The target was diphthine--ammonia ligase.

Target sequence: MRLAVSWSTGKDSAMALHRVLSSGRHRVVCLLTTLTEGYGRVTMHGVRRELLHAQASSLGLEVFEVWIPPNAPNEVYEERMGRALAELSRRYGVEGVVFGDIWLEDVRRYREERMRDTGIEPLFPLWGEDPLGLVEEFLRLGYRALVAVVDADRLDPSRFLGRTLTLELLEELREVSDPAGERGEYHTFVFDGPVFSQPVAFRTGEVVVRDGRFHFIDLLPA

Starting minibinder: MTREERFQEAFEELKEKLEETEDPDSQGFYVQEFRSRFPNANIDEIVDYLKENGLAYLLAEFFI

Folding the sequences together gives this model.
Amino acid sequence: MRLAVSWSTGKDSAMALHRVLSSGRHRVVCLLTTLTEGYGRVTMHGVRRELLHAQASSLGLEVFEVWIPPNAPNEVYEERMGRALAELSRRYGVEGVVFGDIWLEDVRRYREERMRDTGIEPLFPLWGEDPLGLVEEFLRLGYRALVAVVDADRLDPSRFLGRTLTLELLEELREVSDPAGERGEYHTFVFDGPVFSQPVAFRTGEVVVRDGRFHFIDLLPA
Amino acid sequence: MTREERFQEAFEELKEKLEETEDPDSQGFYVQEFRSRFPNANIDEIVDYLKENGLAYLLAEFFI
Repeated sequence: MRLAVSWSTGKDSAMALHRVLSSGRHRVVCLLTTLTEGYGRVTMHGVRRELLHAQASSLGLEVFEVWIPPNAPNEVYEERMGRALAELSRRYGVEGVVFGDIWLEDVRRYREERMRDTGIEPLFPLWGEDPLGLVEEFLRLGYRALVAVVDADRLDPSRFLGRTLTLELLEELREVSDPAGERGEYHTFVFDGPVFSQPVAFRTGEVVVRDGRFHFIDLLPA
Repeated sequence: MTREERFQEAFEELKEKLEETEDPDSQGFYVQEFRSRFPNANIDEIVDYLKENGLAYLLAEFFI
């Protein structure tokens, strides 16, 4: 199938990409990323749009961006998403969209229902797998990711924010939380791995705290 | 307290959080946290709330 991969910059979307490429049964034609107008960053990950595109360049893939205004009326949202899916099908020949969902059945059901009449199939290559086992496999395969966001109500930012994810760091995370971060304890920026042509160059910047709780480390182009 | 009562209480808390902040990142985290607590809950009520309250752009983060 010709596929778009829903791309967050993080470990789950990267592992989903890895799985569909490794199957040898599909052709990935682009990454699909939804962006909020007025925000030059991937929502919830805080990754600058420039680094999103640097990831895509290293992967040899185009980014298909869908821009949604903040506080958009439902009609605007529906029109933007409908147009995006139609364009993916018509211009890129996309037959399916890959999602990194693992276990939230209601999210999967919603995506399946939304896409039923679009001619585009949702795919869930990570579905039902053990989240910790997935992160361990990701690391053993040679992927490298930085902890870019921490929920300070659940994780100590001084211990975890800005660190490279390793098997050792997973053991530290396990002491205090779900080490896979599947409840939003942390989010990652993937900068290297088997499907990357070269590591993404970046440097760390300032820490920004949102709503007194969510700690983001800024990542800048190098 | 029943499962439905816990869900409705948590959903009211979510609504308050979403009204108190205009930061899309924090809003996304609050929705994600709520969803992880009620992974088998009927999503239609949340989706309807987001659509009716100018928060439909959060659907793009969790649903296409």

All structures and binding effects described here came from computational prediction, and none were measured.

The first round put D25W+K51N+G54H into the binder. D25 had formed a salt bridge with target R210 and a hydrogen bond to the target's M44 backbone, K51 had paired with target E78, and G54 had grazed target N71 and A72. The variant ranked worse, leaving the starting design as the current lead. The tryptophan spread across target Y39, M44, F216 and their neighbors, and the histidine met target P73, but both salt bridges disappeared. The added surface probably could not repay the lost charge pairing.

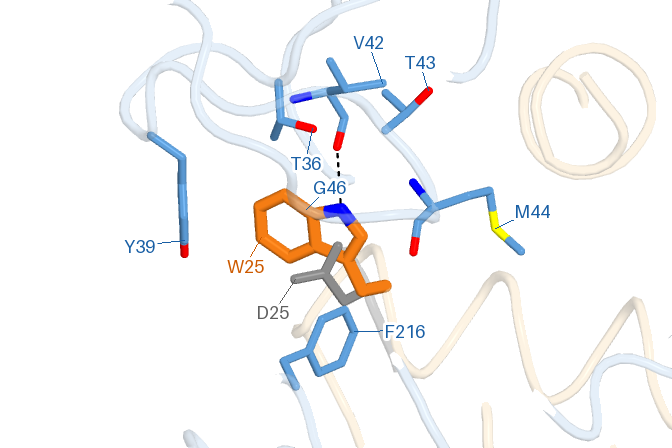
D25W is shown with the old side chain gray, the new one orange, and target residues including Y39, M44 and F216 blue. Dashes in these pictures mark polar contacts in a single prediction; the discussion ignores those that don't recur across predictions.

Round two tried F29L+R35D+V47W. F29 had sat among target M44, V149, H187, F214 and F216, R35 had paired with target D106, and V47 had rested on target Y110. The combination was predicted to be neutral and was not kept. Leucine retained all those partners except V149, while the aspartate faced a like charge in D106 and the tryptophan made little contact. Gains and losses may have cancelled.

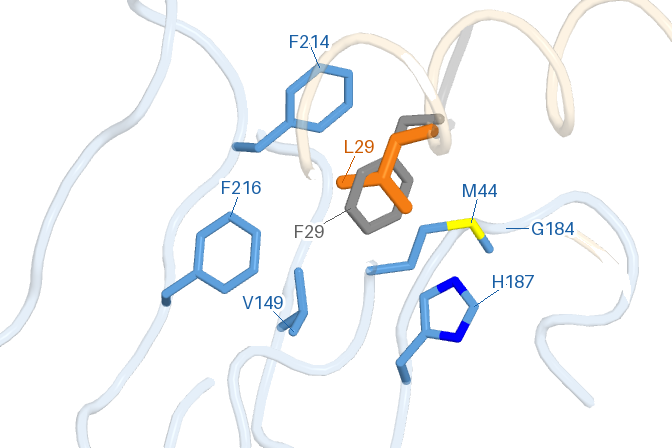
F29L appears among target M44, V149, H187, F214 and F216.

Next came F29L alone, replacing the same ring in that largely hydrophobic patch. It ranked better and became the current lead. Leucine lay against target M44, F214 and F216, and binder Y30 picked up target R213. The smaller side chain may have fitted more comfortably, and the result suggested that the other two swaps in round two had together offset its benefit.

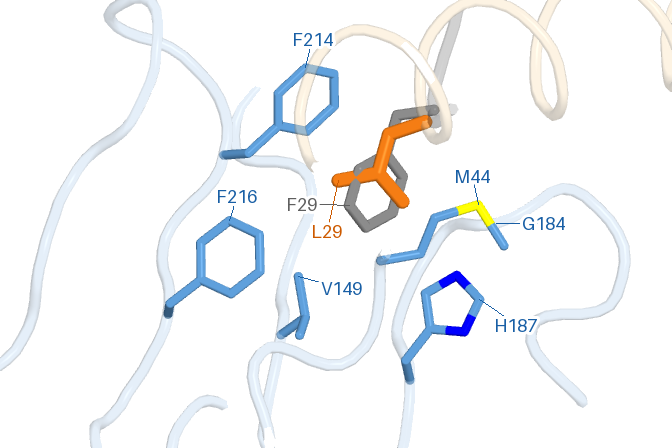
The single swap F29L is drawn beside target M44, F214 and F216.

Round four made L29I, exchanging that leucine on target M44, F214 and F216 for its isomer. The calculation strongly disfavored it. Isoleucine touched target H187 but lost F216, which both leucine and phenylalanine had reached. Branching next to the backbone probably gave it the wrong shape for this helical site.

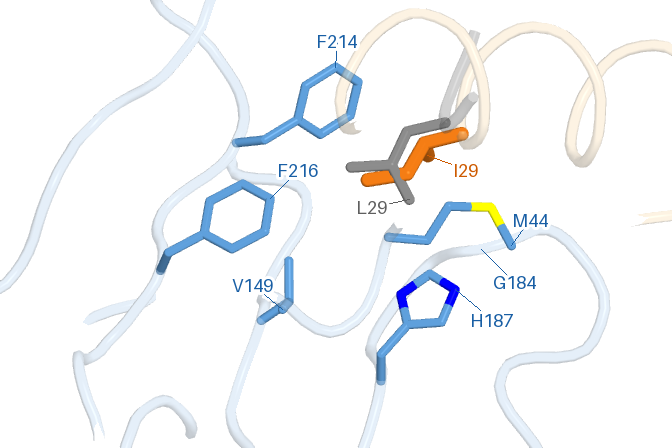
L29I is shown with target M44, H187, F214 and F216.

Y30F+V47F+K51H followed. Y30 had hydrogen-bonded to target D211 while leaning on R213 and F214, V47 had touched target Y110, and K51 had engaged target N74 and E78. This set ranked far worse. Without the hydroxyl, F30 lost its bond to D211. F47 stayed on Y110, and H51 bonded to N74 but gave up the E78 salt bridge. The lost polar links were plausible causes, though no swap was isolated.

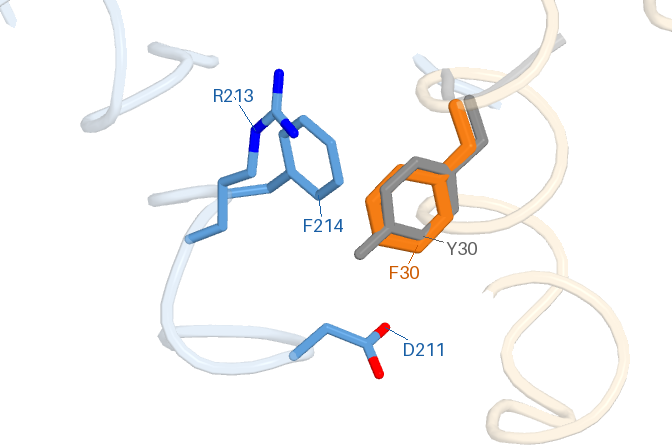
Y30F is pictured next to target D211, R213 and F214.

In round six, Q32H replaced a glutamine that had touched target G184 and hydrogen-bonded to target H187. The swap was predicted to be very harmful. Histidine settled against target M44 and R183 without that bond, suggesting that glutamine's flexible amide reached H187 in a way the ring could not.

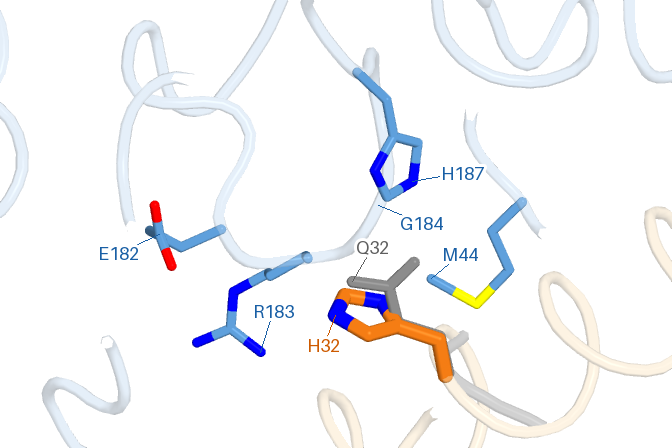
Q32H is shown among target M44, R183, G184 and H187.

Round seven combined G28Y+A41R+L59F. G28 and A41 had only brushed target M44 and D106, respectively, whereas L59 had rested on target Y77. The result ranked far below the current lead. Y28 reached target T43 and M44, R41 remained peripheral, and F59 left Y77 for target Y110. Binder D25, Q32 and I64 each lost some packing, so the extra bulk may have disturbed the wider fit.

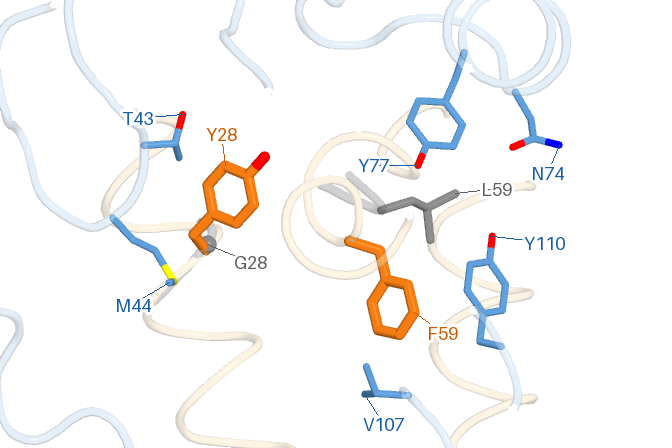
L59F and G28Y appear with target T43, M44, Y77 and Y110.

F62I then changed a residue in the binder's fourth helix that had lain against target M44. It was disfavored by the calculation. I62 made a backbone hydrogen bond to target R111 but did not reach M44 in this design, and that missing nonpolar contact may have explained the cost.

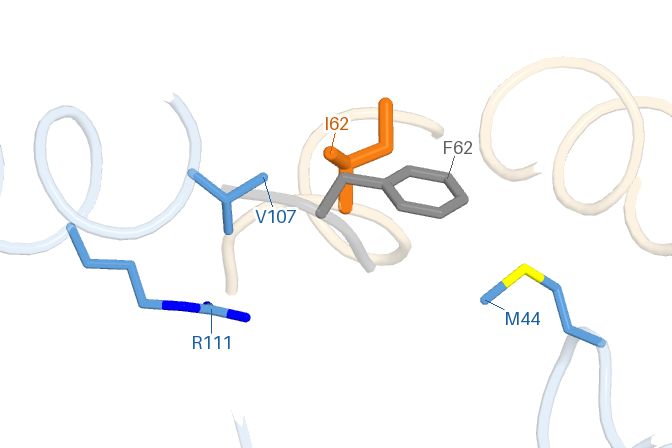
F62I is drawn near target M44, V107 and R111.

Round nine introduced D23E+V47Y+A56L. D23 had bonded to target Y39 and paired with target R210, while V47 and A56 had touched target Y110 and Y77, respectively. The trio was predicted to be strongly deleterious. Y47 gained a hydrogen bond to target E78, and L56 contacted target N74, Y77 and E78. However, E23 lost the Y39 bond, and binder D25 lost its salt bridge to R210. Disrupting that polar cluster perhaps outweighed the additions.

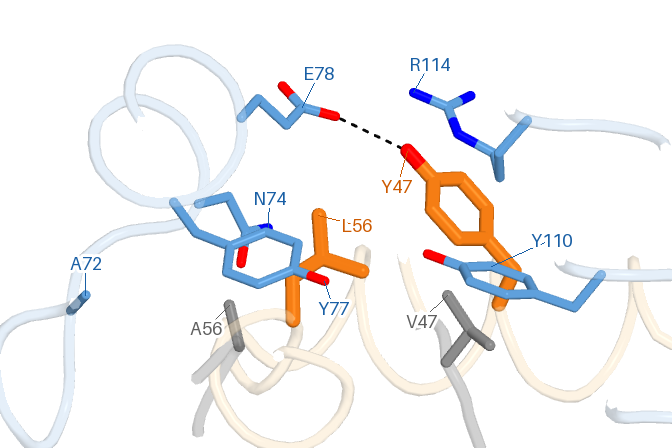
A56L and V47Y are shown with target N74, Y77, E78 and Y110.

The tenth round tested E33D+L59A+E61D. E33 had been only loosely near target R154, R183 and R213, L59 had touched target Y77, and E61 had touched target T43. The design ranked worse. D33 paired with target R154 but also approached the like-charged D151, A59 scarcely reached Y77, and D61 traded T43 for a backbone bond to target R111. Shortening these side chains probably sacrificed useful packing.

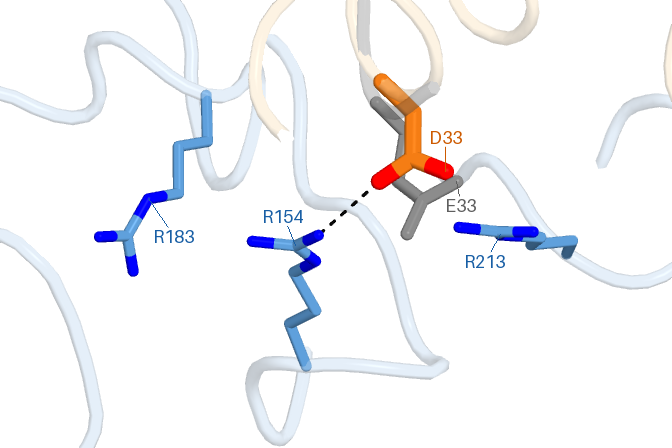
E33D is pictured with target R154, R183 and R213.

Round eleven applied S36T+G54N+Y57H to the current lead, which still carried only F29L. S36 had touched target W103 and R183, G54 had shared a backbone hydrogen bond with target N71, and Y57 had covered target T36, I68 and P70. The calculation favored the set, and all three swaps were carried forward. The new threonine added target L104 and a backbone bond to R183. N54 lay against N71 and bonded backbone to backbone with target A72, while H57 bonded to the N71 backbone. A closer match to this target loop may have helped, as may threonine's extra methyl group.

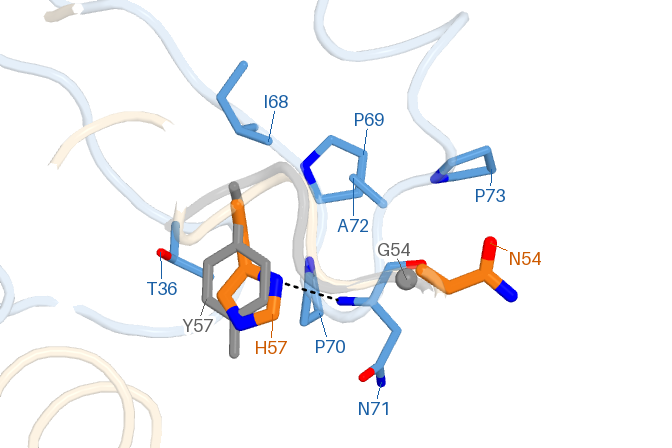
Y57H and G54N appear along target I68, P70, N71 and A72.

I64F next altered the binder's terminal residue, which had nestled among target L32, M81, L85 and F99. It was predicted to be harmless but offered no clear gain, so isoleucine stayed. Phenylalanine kept the same partners and added a backbone bond to target T34. This pocket apparently accepted either large hydrophobic side chain.

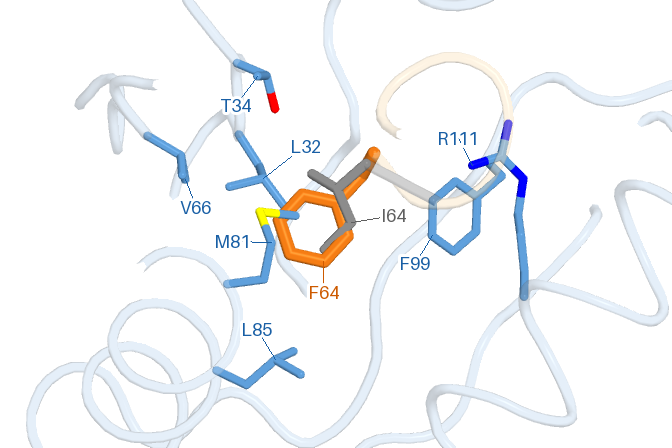
I64F is shown among target L32, T34, M81, L85 and F99.

Round thirteen made T36S+K51E+I64F. Binder T36 had touched target W103, L104 and R183, K51 had paired with target E78 despite the nearby positive R114, and I64 had occupied its hydrophobic pocket. Together the swaps were predicted to be harmful. Serine lost L104, E51 paired with R114 but faced the negative E78, and F64 shifted away from target F99. Since I64F alone had been neutral, the charge reversal or the lost methyl seemed likelier causes.

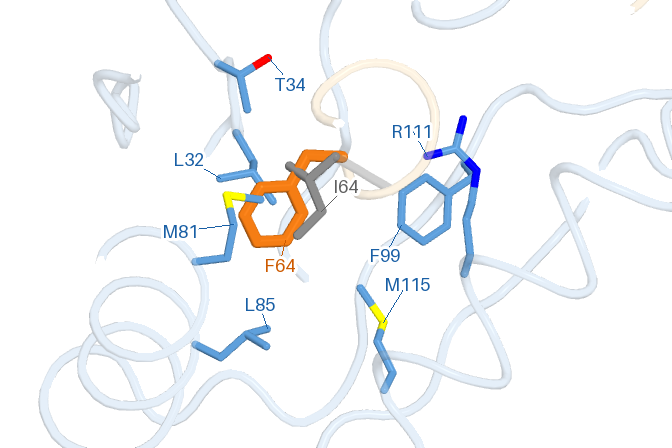
I64F is drawn with target L32, M81, L85, F99 and M115.

R35I+A56S+F62I came in round fourteen. By then R35 had only skimmed target L104 and D106, A56 had contacted target A72 and Y77, and F62 had rested on target Y110. This variant ranked better and took over as the current lead. I35 packed against L104, S56 hydrogen-bonded to target N74 while keeping Y77, and I62 reached target M44 and made a backbone bond to target R111. F62I alone had missed M44 and been disfavored, so either its new surroundings suited it or the accompanying swaps covered its cost.

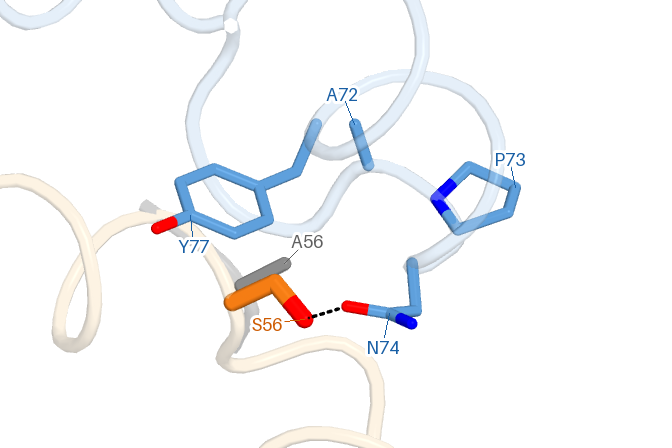
A56S is pictured beside target A72, P73, N74 and Y77.

Round fifteen tried D23E+S26Q+F63V. D23 had paired with target R210, S26 had touched target F214, and F63 had lain against target V107 and Y110. The set was heavily disfavored by the calculation. No reliable bound arrangement emerged, so contacts could not explain the result.

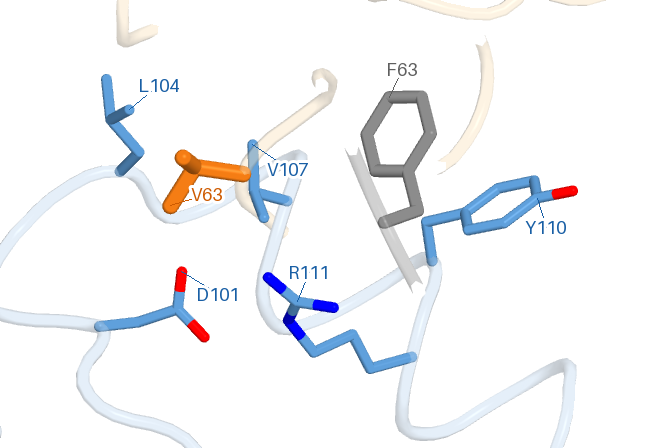
F63V is overlaid on the earlier design's pose, near target V107, Y110 and R111.

In round sixteen the swaps were K51Y+N54M+F63M. K51 had held its salt bridge with target E78, N54 had touched target N71, and F63 had contacted target V107, Y110 and R111. The variant ranked far worse. Y51 hydrogen-bonded to target E78 and R114, and M54 spread over target N71 to P73, but the salt bridge was gone and M63 kept only Y110. Losing the charge, the aromatic ring or both probably mattered more than the new contacts.

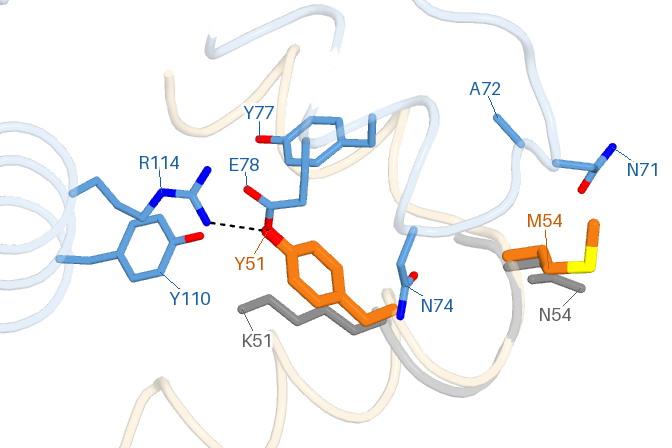
K51Y and N54M are shown with target N71, N74, Y77, E78 and R114.

The best design overall came from round fourteen. It carried F29L+R35I+S36T+G54N+A56S+Y57H+F62I, ranked far better than the start and had a confidently predicted interface.

Final sequence: MTREERFQEAFEELKEKLEETEDPDSQGLYVQEFITRFPNANIDEIVDYLKENNLSHLLAEIFI

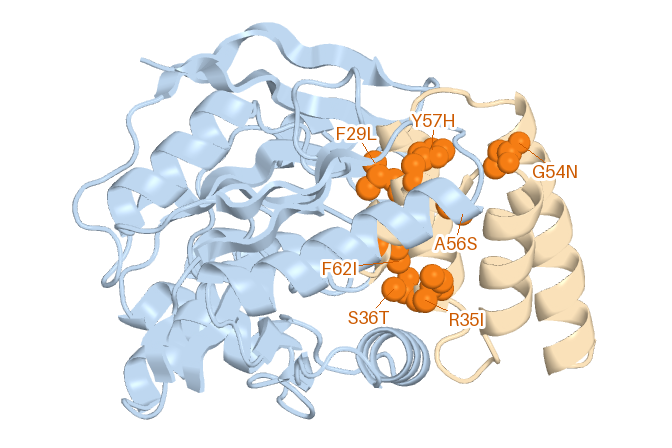
The whole final complex is shown with the target pale blue, the binder pale orange, and side chains that differ from the start as orange spheres.

On the binder's second helix, the predictions favored leucine at 29 against target M44, F214 and F216, and glutamine at 32 bonded to target H187. Single swaps supported both, and also showed that position 64 tolerated isoleucine or phenylalanine near target L32, M81 and F99.

The other preferences were less certain because they came from grouped swaps. The better-ranked designs kept D23 and D25 at target R210, Y30 at target D211, K51 at target E78, L59 on target Y77, and F63 on target V107 and Y110. They also placed isoleucine at 35 and threonine at 36 against target L104, with polar residues at 54, 56 and 57 along target N71 to N74.

The calculations argued against isoleucine at binder position 29, histidine at 32, and combinations that removed K51 or F63 or lengthened D23. No set with an aromatic residue at 47 improved the ranking, and isoleucine at 62 was favored only in combination. Extra bulk generally failed to improve predicted binding when an existing salt bridge or hydrogen bond was lost along the way.